A nanobody against phage FluMu protein gp41

The surface our nanobody covers on phage FluMu protein gp41, from Burkholderiales, centers on a loop that displays a tyrosine, a proline and a threonine. To one side lie strand residues, including an isoleucine and a histidine, and to the other are helices bearing a methionine and several charged side chains. Every structure here is modeled, and every effect on binding is an estimate that no experiment has checked.

The target sequence, which may be one domain of the protein, is: MPNFVGKFKKGMKIGKEVHMDYELREMTTEDMLEAEVEAPLSTPMNYKAAVAARQLVRVGSYEGPFTTGMVRKLHPVDFNELTMVGLDEVAKLGEDSSPSVETD

The starting nanobody is: ELQLVESGGGLVQAGGSLTVSCAASGDTSNIAVMGWSRQAPGKERELVAEIDEDGSARYADTVKGRFTISRDNAKNTLYLQMNSLKPEDTAMYYCAAYTEIGSKQDKHWGQGTQVTVSG

The two are predicted to dock like this:
Amino acid sequence: MPNFVGKFKKGMKIGKEVHMDYELREMTTEDMLEAEVEAPLSTPMNYKAAVAARQLVRVGSYEGPFTTGMVRKLHPVDFNELTMVGLDEVAKLGEDSSPSVETD
Amino acid sequence: ELQLVESGGGLVQAGGSLTVSCAASGDTSNIAVMGWSRQAPGKERELVAEIDEDGSARYADTVKGRFTISRDNAKNTLYLQMNSLKPEDTAMYYCAAYTEIGSKQDKHWGQGTQVTVSG
């Protein structure tokens, strides 16, 4: 699978610079397990941040290392988008659509 | 210009503890992540630990539970507390800082501090 390339709406600050481009690799089971060790299951937003930090390949010209703290500092719009892209497997669960709803 | 100077290395017996330090000076405001790597004779340099400016840290599996990375942002100083040292921890320990300026990532290294663990 090729990596996902996207753009932040507000960007990620790295050092003193804010960058808009990002690239995510596919989530692995190891990413999930390592994120669970780092972030308590009672804090699922923190867990999502830890997984996303592991999936980041680059942001702008910065190719890592990335920490969970960097993801936690994102504007909420960017945080939600980044973590949804990283968990995109959920979107594919609704494949069986039902067109039975009639509209006039 | 960003400069990194390590100190605190030395000879320690197996099972002992040692703390190494890295002082950052110069253009420190663009540092995104700091970390420690090590290189044993005849081996490739390997990552030991990394920490961001808020204290979020990661460790190599070989040192988890034994080593602790920390950072004093007011002093621009990075620390590595090493406990339960083993002869295989013998290496030159290098401080690294990753900066991002004008869409250019740079990696800066110190000159290293030797840690020798005798069994």
């Amino acid at each position: 699978m090729p990596n996902f390339v996207g753009k932040f709406k507000k960007g990620m600050k790295i050092g003193k610079e804010v960058h808009m481009d990002y690239e995510l690799r596919e989530m692995t089971t190891e990413d999930m397990l390592e994120a669970e060790v780092e972030a308590p299951l009672s804090t699922p937003m923190n867990y999502k941040a830890a997984v996303a930090a592991r999936q980041l390949v680059r942001v702008g010209s910065y190719e890592g290392p990335f920490t969970t703290g960097m993801v936690r500092k994102l504007h909420p719009v960017d945080f939600n988008e980044l973590t949804m892209v990283g968990l995109d497997e959920v979107a594919k669960l609704g494949e069986d659509s039902s067109p039975s709803v009639e509209t006039d | 210009e960003l400069q990194l100077v390590e100190s605190g290395g030395g000879l320690v017996q197996a099972g002992g503890s040692l703390t190494v330090s890295c002082a950052a000076s110069g253009d420190t405001s663009n540092i995104a992540v700091m970390g420690w790597s090590r290189q044993a004779p005849g081996k490739e340099r390997e990552l030991v630990a990394e920490i961001d400016e808020d204290g979020s840290a990661r460790y190599a599996d070989t040192v988890k539970g034994r080593f602790t990375i920390s950072r004093d942002n007011a002093k621009n100083t990075l620390y590595l507390q090493m406990n339960s040292l083993k002869p295989e921890d013998t290496a030159m320990y290098y401080c690294a800082a990753y900066t991002e300026i004008g869409s250019k990532q740079d990696k800066h290294w110190g000159q290293g501090t030797q840690v020798t663990v005798s069994g």

Residues are numbered sequentially along each chain, with no antibody numbering scheme. Each trial makes a replacement in the best design so far, which we call the current lead, and is judged against that design.

We begin in the binder's CDR2 with p.Glu53Gln, which is predicted to be deleterious. Glu53 only grazes target Lys73, yet with glutamine the nanobody can no longer be placed reliably on the target. The replacement keeps the shape of the side chain and removes its charge, so attraction to the lysine may matter more than so light a contact suggests.

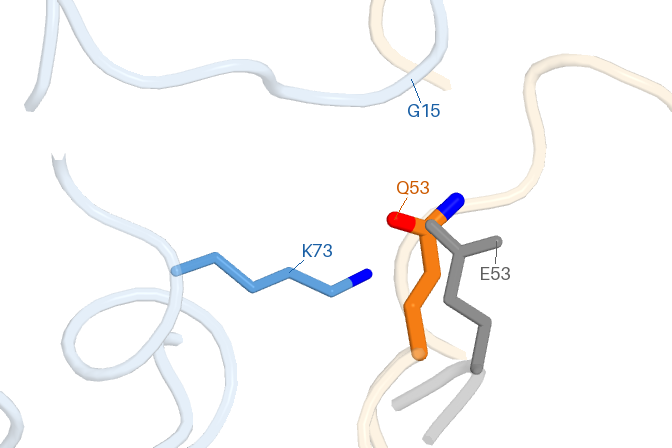
The p.Glu53Gln variant is laid onto the earlier pose, with the old side chain in gray, the new one in orange, and target Gly15 and Lys73 in blue. In every panel, a dashed line is a polar contact in that particular model; the text goes by what most predictions agree on, which may be fewer bonds.

In CDR1, p.Ile31Val is predicted to be neutral. Neither isoleucine nor the smaller valine keeps up a contact with the target, so the lost carbon presumably has little bearing on the interface. Neutral replacements, like deleterious ones, are left behind.

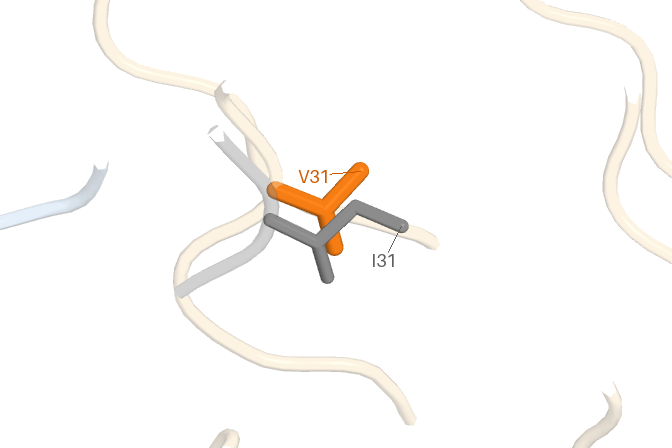
Binder p.Ile31Val is shown with no target residue near enough to draw.

With p.Asp52Thr in CDR2, predicted affinity is lower. Asp52 rests against target Thr67 and forms a hydrogen bond with it, whereas the threonine variant has no dependable binding arrangement. Threonine can form hydrogen bonds too, but its branched shape and uncharged hydroxyl probably cannot reproduce the way the carboxylate meets this loop.

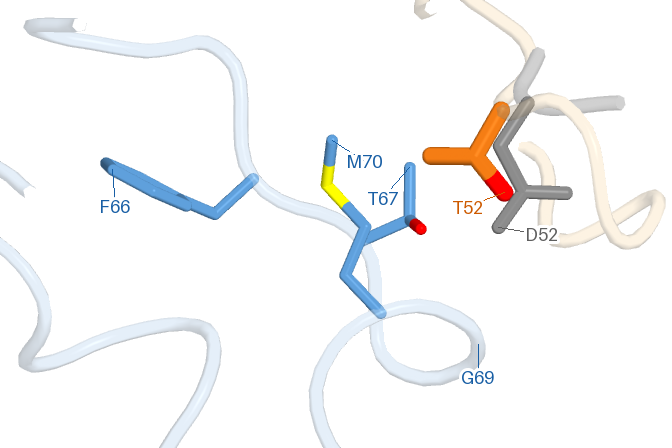
The p.Asp52Thr variant is overlaid on the earlier pose beside target Phe66, Thr67, Gly69 and Met70.

The CDR1 replacement p.Asn30Gln leaves predicted affinity about the same. Asparagine brushes target Gly15 and Lys16, and glutamine does likewise. Extending the amide by one carbon seems to find nothing further to hold.

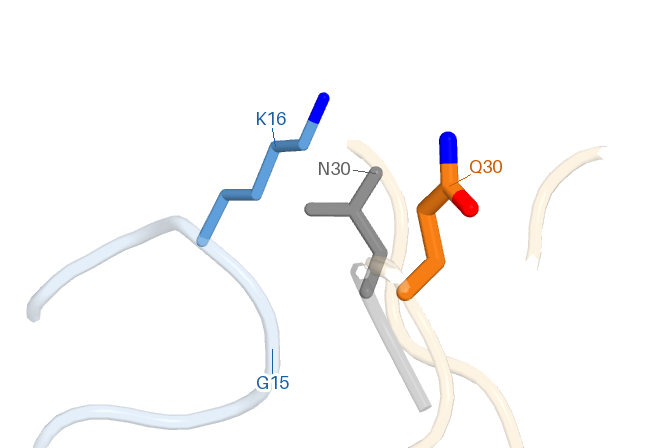
Binder p.Asn30Gln appears next to target Gly15 and Lys16.

Also in CDR1, p.Val33Ile gives a poorer predicted binder. Val33 sits against target Pro65 and Met70, a natural hydrophobic pairing. With isoleucine the modeled complex becomes uncertain. Since the chemistry hardly changes, a plausible reading is that there is little room for even one more carbon.

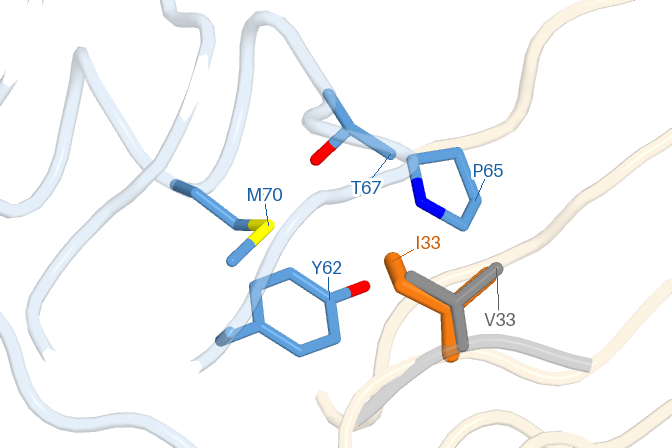
Target Tyr62, Pro65, Thr67 and Met70 are drawn around binder p.Val33Ile.

Moving to CDR3, p.Gln105Ile is predicted to be deleterious. Gln105 lies against target Tyr62 while hydrogen bonding to the backbone of target Glu63 and Gly64. An isoleucine side chain has no polar group to offer that backbone, which may be why the variant finds no convincing position on the target.

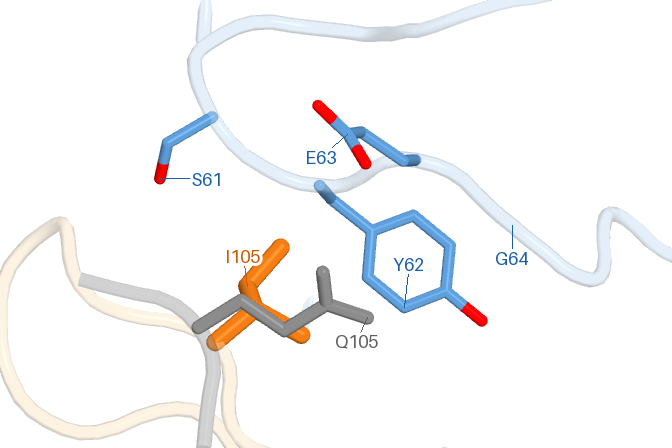
Binder p.Gln105Ile is shown with target Ser61, Tyr62, Glu63 and Gly64.

Back in CDR1, predicted affinity is lower with p.Val33Tyr. Aromatic rings often stack well on proline, but here valine's contact with target Pro65 and Met70 gives way to a complex too uncertain to interpret. As with isoleucine, crowding is a reasonable inference.

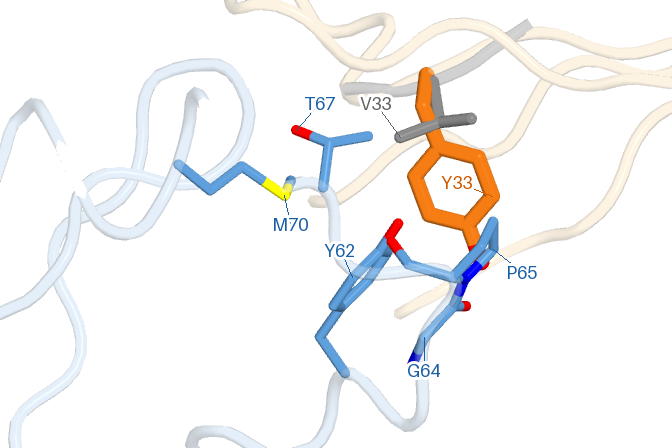
The p.Val33Tyr variant is superimposed on the earlier pose near target Tyr62, Gly64, Pro65, Thr67 and Met70.

The trial of p.Arg58Gln, in CDR2, yields a comparable predicted binder. Arg58 puts its positive charge close to target Arg54, while glutamine removes that pairing and leans on target Thr67. We might expect relief from repulsion to help, and the contacts do not explain why it makes so little difference. The current lead keeps its arginine.

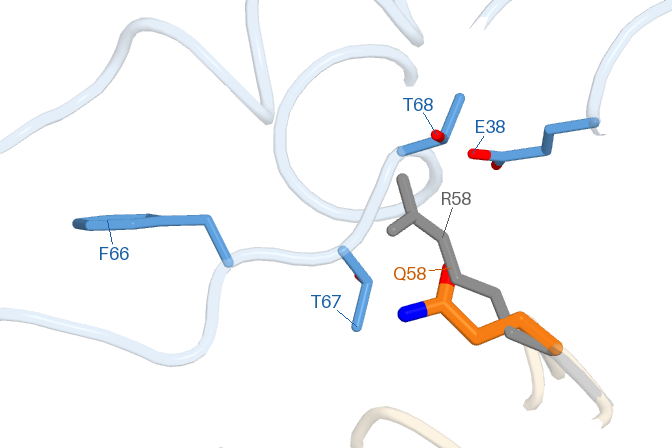
For p.Arg58Gln, the old binder is laid onto the new pose beside target Glu38, Phe66, Thr67 and Thr68.

Next, p.Val33Trp in CDR1 makes a poorer predicted binder. The largest side chain replaces the compact valine against target Pro65 and Met70, and no trustworthy complex results. Isoleucine, tyrosine and tryptophan differ in chemistry but are all bigger than valine, which points to size as their shared problem.

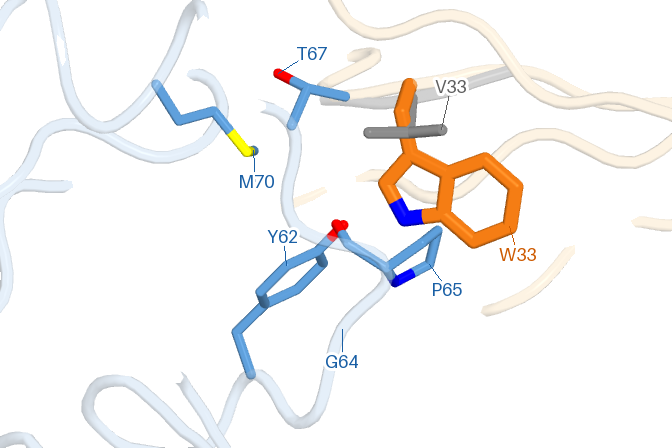
The p.Val33Trp variant is placed on the earlier pose with target Tyr62, Gly64, Pro65, Thr67 and Met70.

In CDR3, p.Lys104Val is predicted to be neutral. Both the long, charged lysine and the short, hydrophobic valine make only glancing contact with target Ser61. This side chain appears to contribute little, even though it sits in a loop that meets the target.

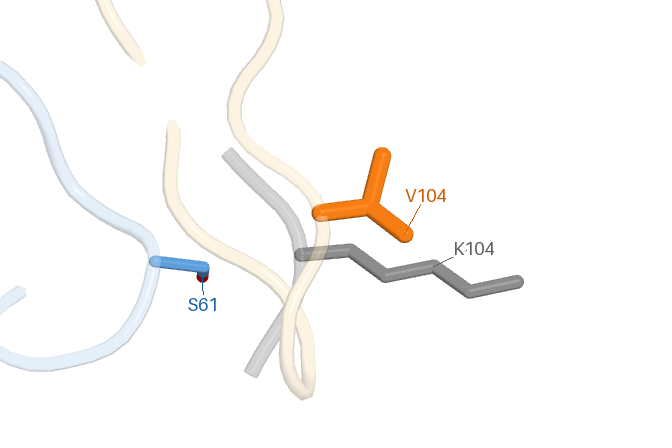
Binder p.Lys104Val is drawn beside target Ser61.

Also in CDR3, p.Glu100Phe is predicted to be beneficial. Glu100 lies against target Ile14, His19 and Tyr62 and forms hydrogen bonds with target His19 and Ser61. Phenylalanine gives up those bonds and presses against all of these residues. Elsewhere, binder Glu53 gains a salt bridge to target Lys13.

A site lined by an isoleucine and aromatic rings probably suits a hydrophobic ring better than a carboxylate, which must shed water to enter. Hydrogen bonds alone do not show that a side chain is the best occupant of its site. The Phe100 variant becomes the current lead.

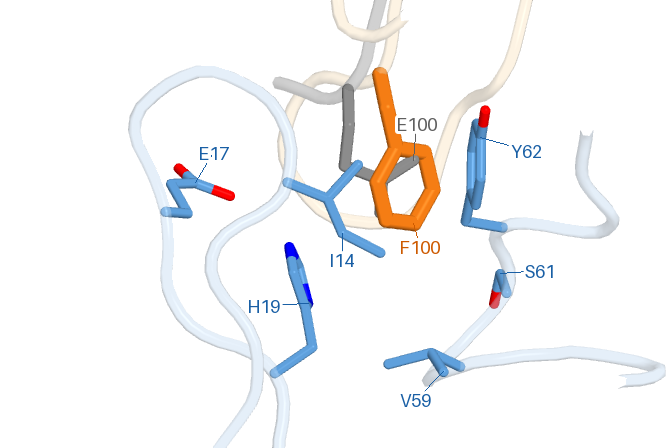
Binder p.Glu100Phe is shown among target Ile14, Glu17, His19, Val59, Ser61 and Tyr62.

One position along, p.Ile101Val leaves predicted affinity essentially unchanged. Either side chain only skims target Glu17, so shortening it seems to cost nothing of substance. Ile101 stays.

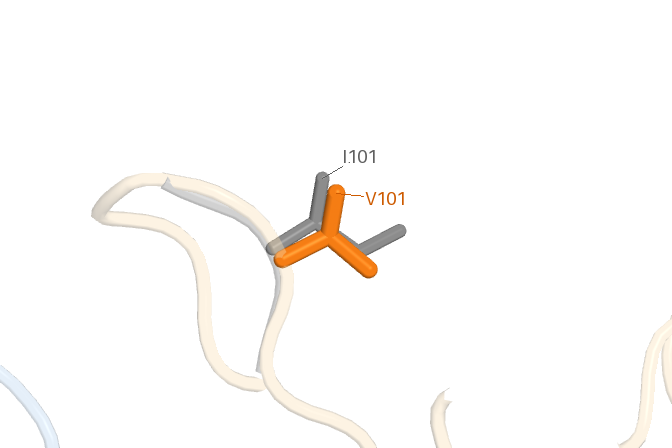
This view of p.Ile101Val has no target residue within drawing range.

With p.Gln105Met in CDR3, predicted affinity is much lower. Methionine is unbranched and close to glutamine in length, so it might in principle still lie on target Tyr62, but it cannot replace the amide's hydrogen bonds to the backbone of target Glu63 and Gly64. The variant has no reliable placement. Together with the isoleucine result, this suggests that hydrophobic contact alone is insufficient here.

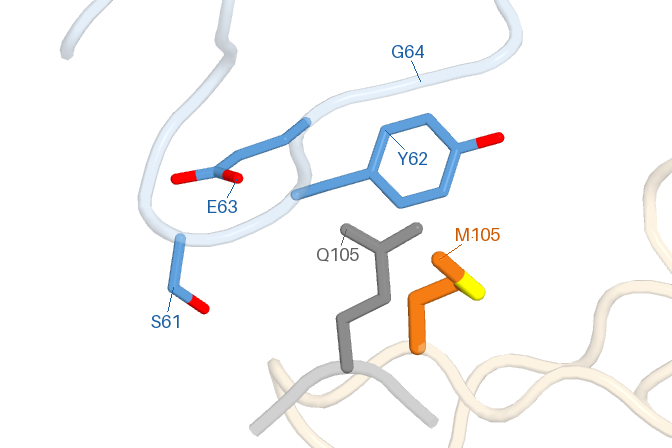
Target Ser61, Tyr62, Glu63 and Gly64 are drawn alongside binder p.Gln105Met.

In CDR1, p.Ala32Glu is predicted to be neutral. Alanine touches only target Tyr62, while glutamate also reaches target Ile14 and hydrogen bonds to the backbone of target Gly15. Binder Lys64 picks up a contact with target Val37 as well. Against that, binder Glu53 loses its salt bridge to target Lys13, and the backbone of binder Gly102 loses its hydrogen bond to target Glu17. The gains and costs may cancel, and the replacement is not kept.

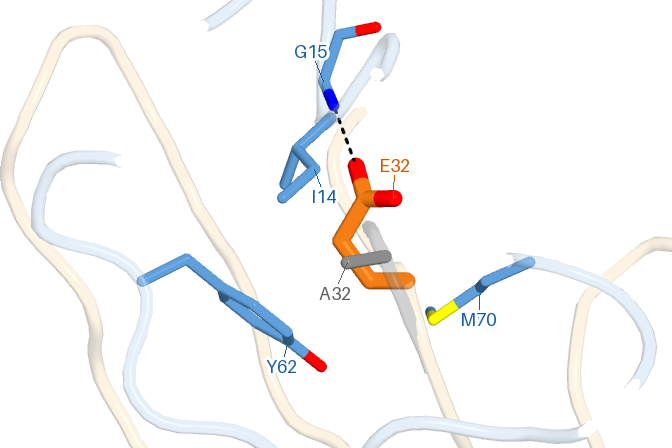
Binder p.Ala32Glu appears with target Ile14, Gly15, Tyr62 and Met70.

At the same position, p.Ala32Val gives a better predicted binder. Valine keeps the contact with target Tyr62 and adds target Ile14, both of which also meet binder Phe100. The same links to target Lys13 and Glu17 disappear as with glutamate, so those losses cannot account for the difference between the variants. More likely, valine covers this hydrophobic patch without the cost of bringing a charge to it. Val32 joins Phe100 in the current lead.

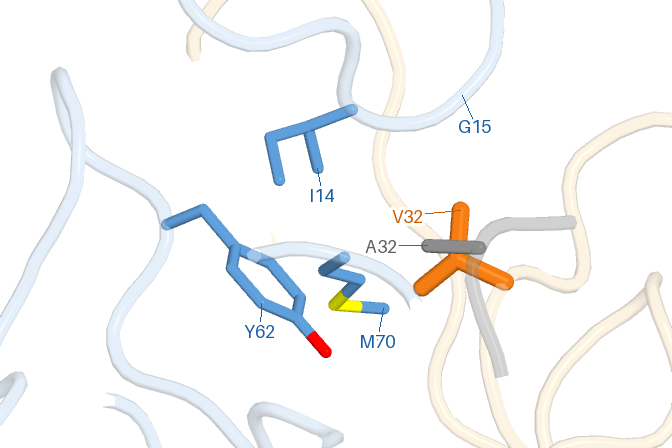
Binder p.Ala32Val appears with target Ile14, Gly15, Tyr62 and Met70.

Returning to CDR3, p.Gln105His is predicted to be deleterious. Histidine preserves the contact with target Tyr62 and the hydrogen bonds to the backbone of target Glu63 and Gly64. It also rests on Glu63, and binder Gly102 regains its backbone bond to target Glu17. These contacts do not explain the result. Perhaps a rigid ring makes the same bonds with poorer geometry than a flexible amide. Gln105 is retained.

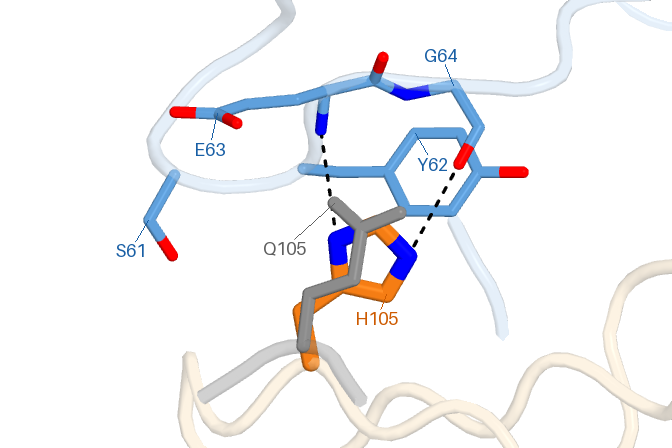
Binder p.Gln105His is seen beside target Ser61, Tyr62, Glu63 and Gly64.

With p.Gly102Asn in CDR3, predicted affinity is higher. In the current lead, Gly102 is only in marginal contact with target Glu17 and His19. Asn102 hydrogen bonds to Glu17 through its own backbone, and neighboring binder Ser103 now bonds to that glutamate through both backbone and side chain. The asparagine side chain makes none of these bonds, so it may act by steadying a loop that glycine leaves flexible. This replacement is carried forward.

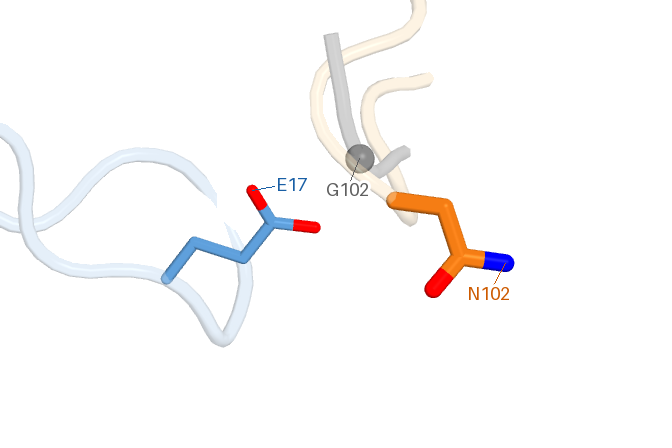
Binder p.Gly102Asn is drawn with target Glu17.

In the same loop, p.Phe100His gives a far poorer predicted binder. Phe100 now lies against target Ile14, Glu17, His19, Ser61 and Tyr62. Histidine keeps Ile14, His19 and Tyr62 and forms a hydrogen bond with Ser61, but no longer presses on Glu17 or Ser61. Binder Ser103 also loses its side-chain bond to target Glu17. As with glutamate at this position, hydrogen bonding seems a poor exchange for a broad hydrophobic ring, and Phe100 stays.

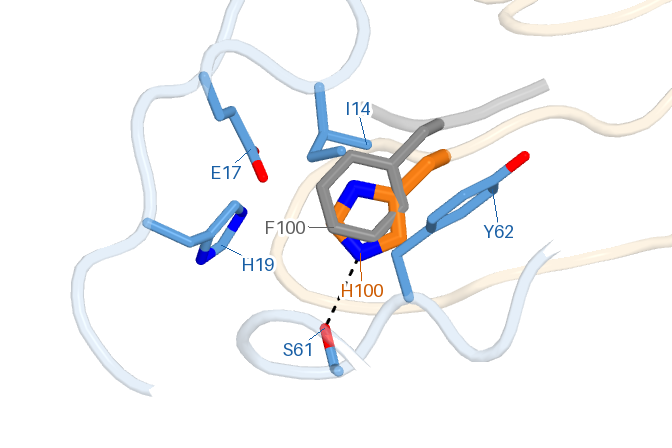
Binder p.Phe100His is shown among target Ile14, Glu17, His19, Ser61 and Tyr62.

The best design of the series is therefore p.Ala32Val/p.Glu100Phe/p.Gly102Asn. It is a far better predicted binder than the starting nanobody, and its interface is modeled with confidence.

Its sequence is: ELQLVESGGGLVQAGGSLTVSCAASGDTSNIVVMGWSRQAPGKERELVAEIDEDGSARYADTVKGRFTISRDNAKNTLYLQMNSLKPEDTAMYYCAAYTFINSKQDKHWGQGTQVTVSG

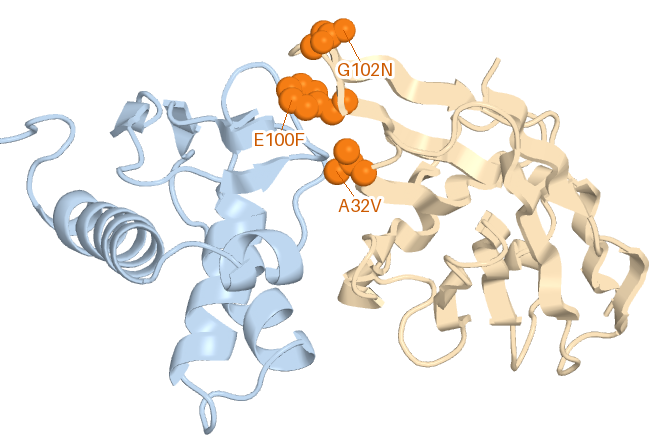
The whole final complex has the target in pale blue and the binder in pale orange, with the side chains from p.Ala32Val/p.Glu100Phe/p.Gly102Asn as orange spheres.

So what does this target want from a binder? The predictions favor hydrophobic cover for target Ile14 and Tyr62, with a phenylalanine ring at binder position 100 and a compact valine at 32. Next to that patch, they favor asparagine over glycine at binder position 102, with the CDR3 backbone and Ser103 bonding to target Glu17.

Along the target's central loop, they favor a small valine at binder position 33 against target Pro65, glutamine at 105 for the backbone of target Glu63 and Gly64, and aspartate at 52 for target Thr67, with the negative charge at 53 kept. Binder Glu50 and Tyr98 also lie on target Pro65, and binder Asp54 forms a salt bridge with target Lys73, although no trial tests these residues.

The predictions argue against extra bulk at binder position 33, polar residues such as glutamate or histidine at 100, threonine at 52, and exchanging the amide at 105 for a hydrophobic chain or histidine. The replacements tried at binder positions 30, 31, 58, 101 and 104 make little difference to predicted affinity.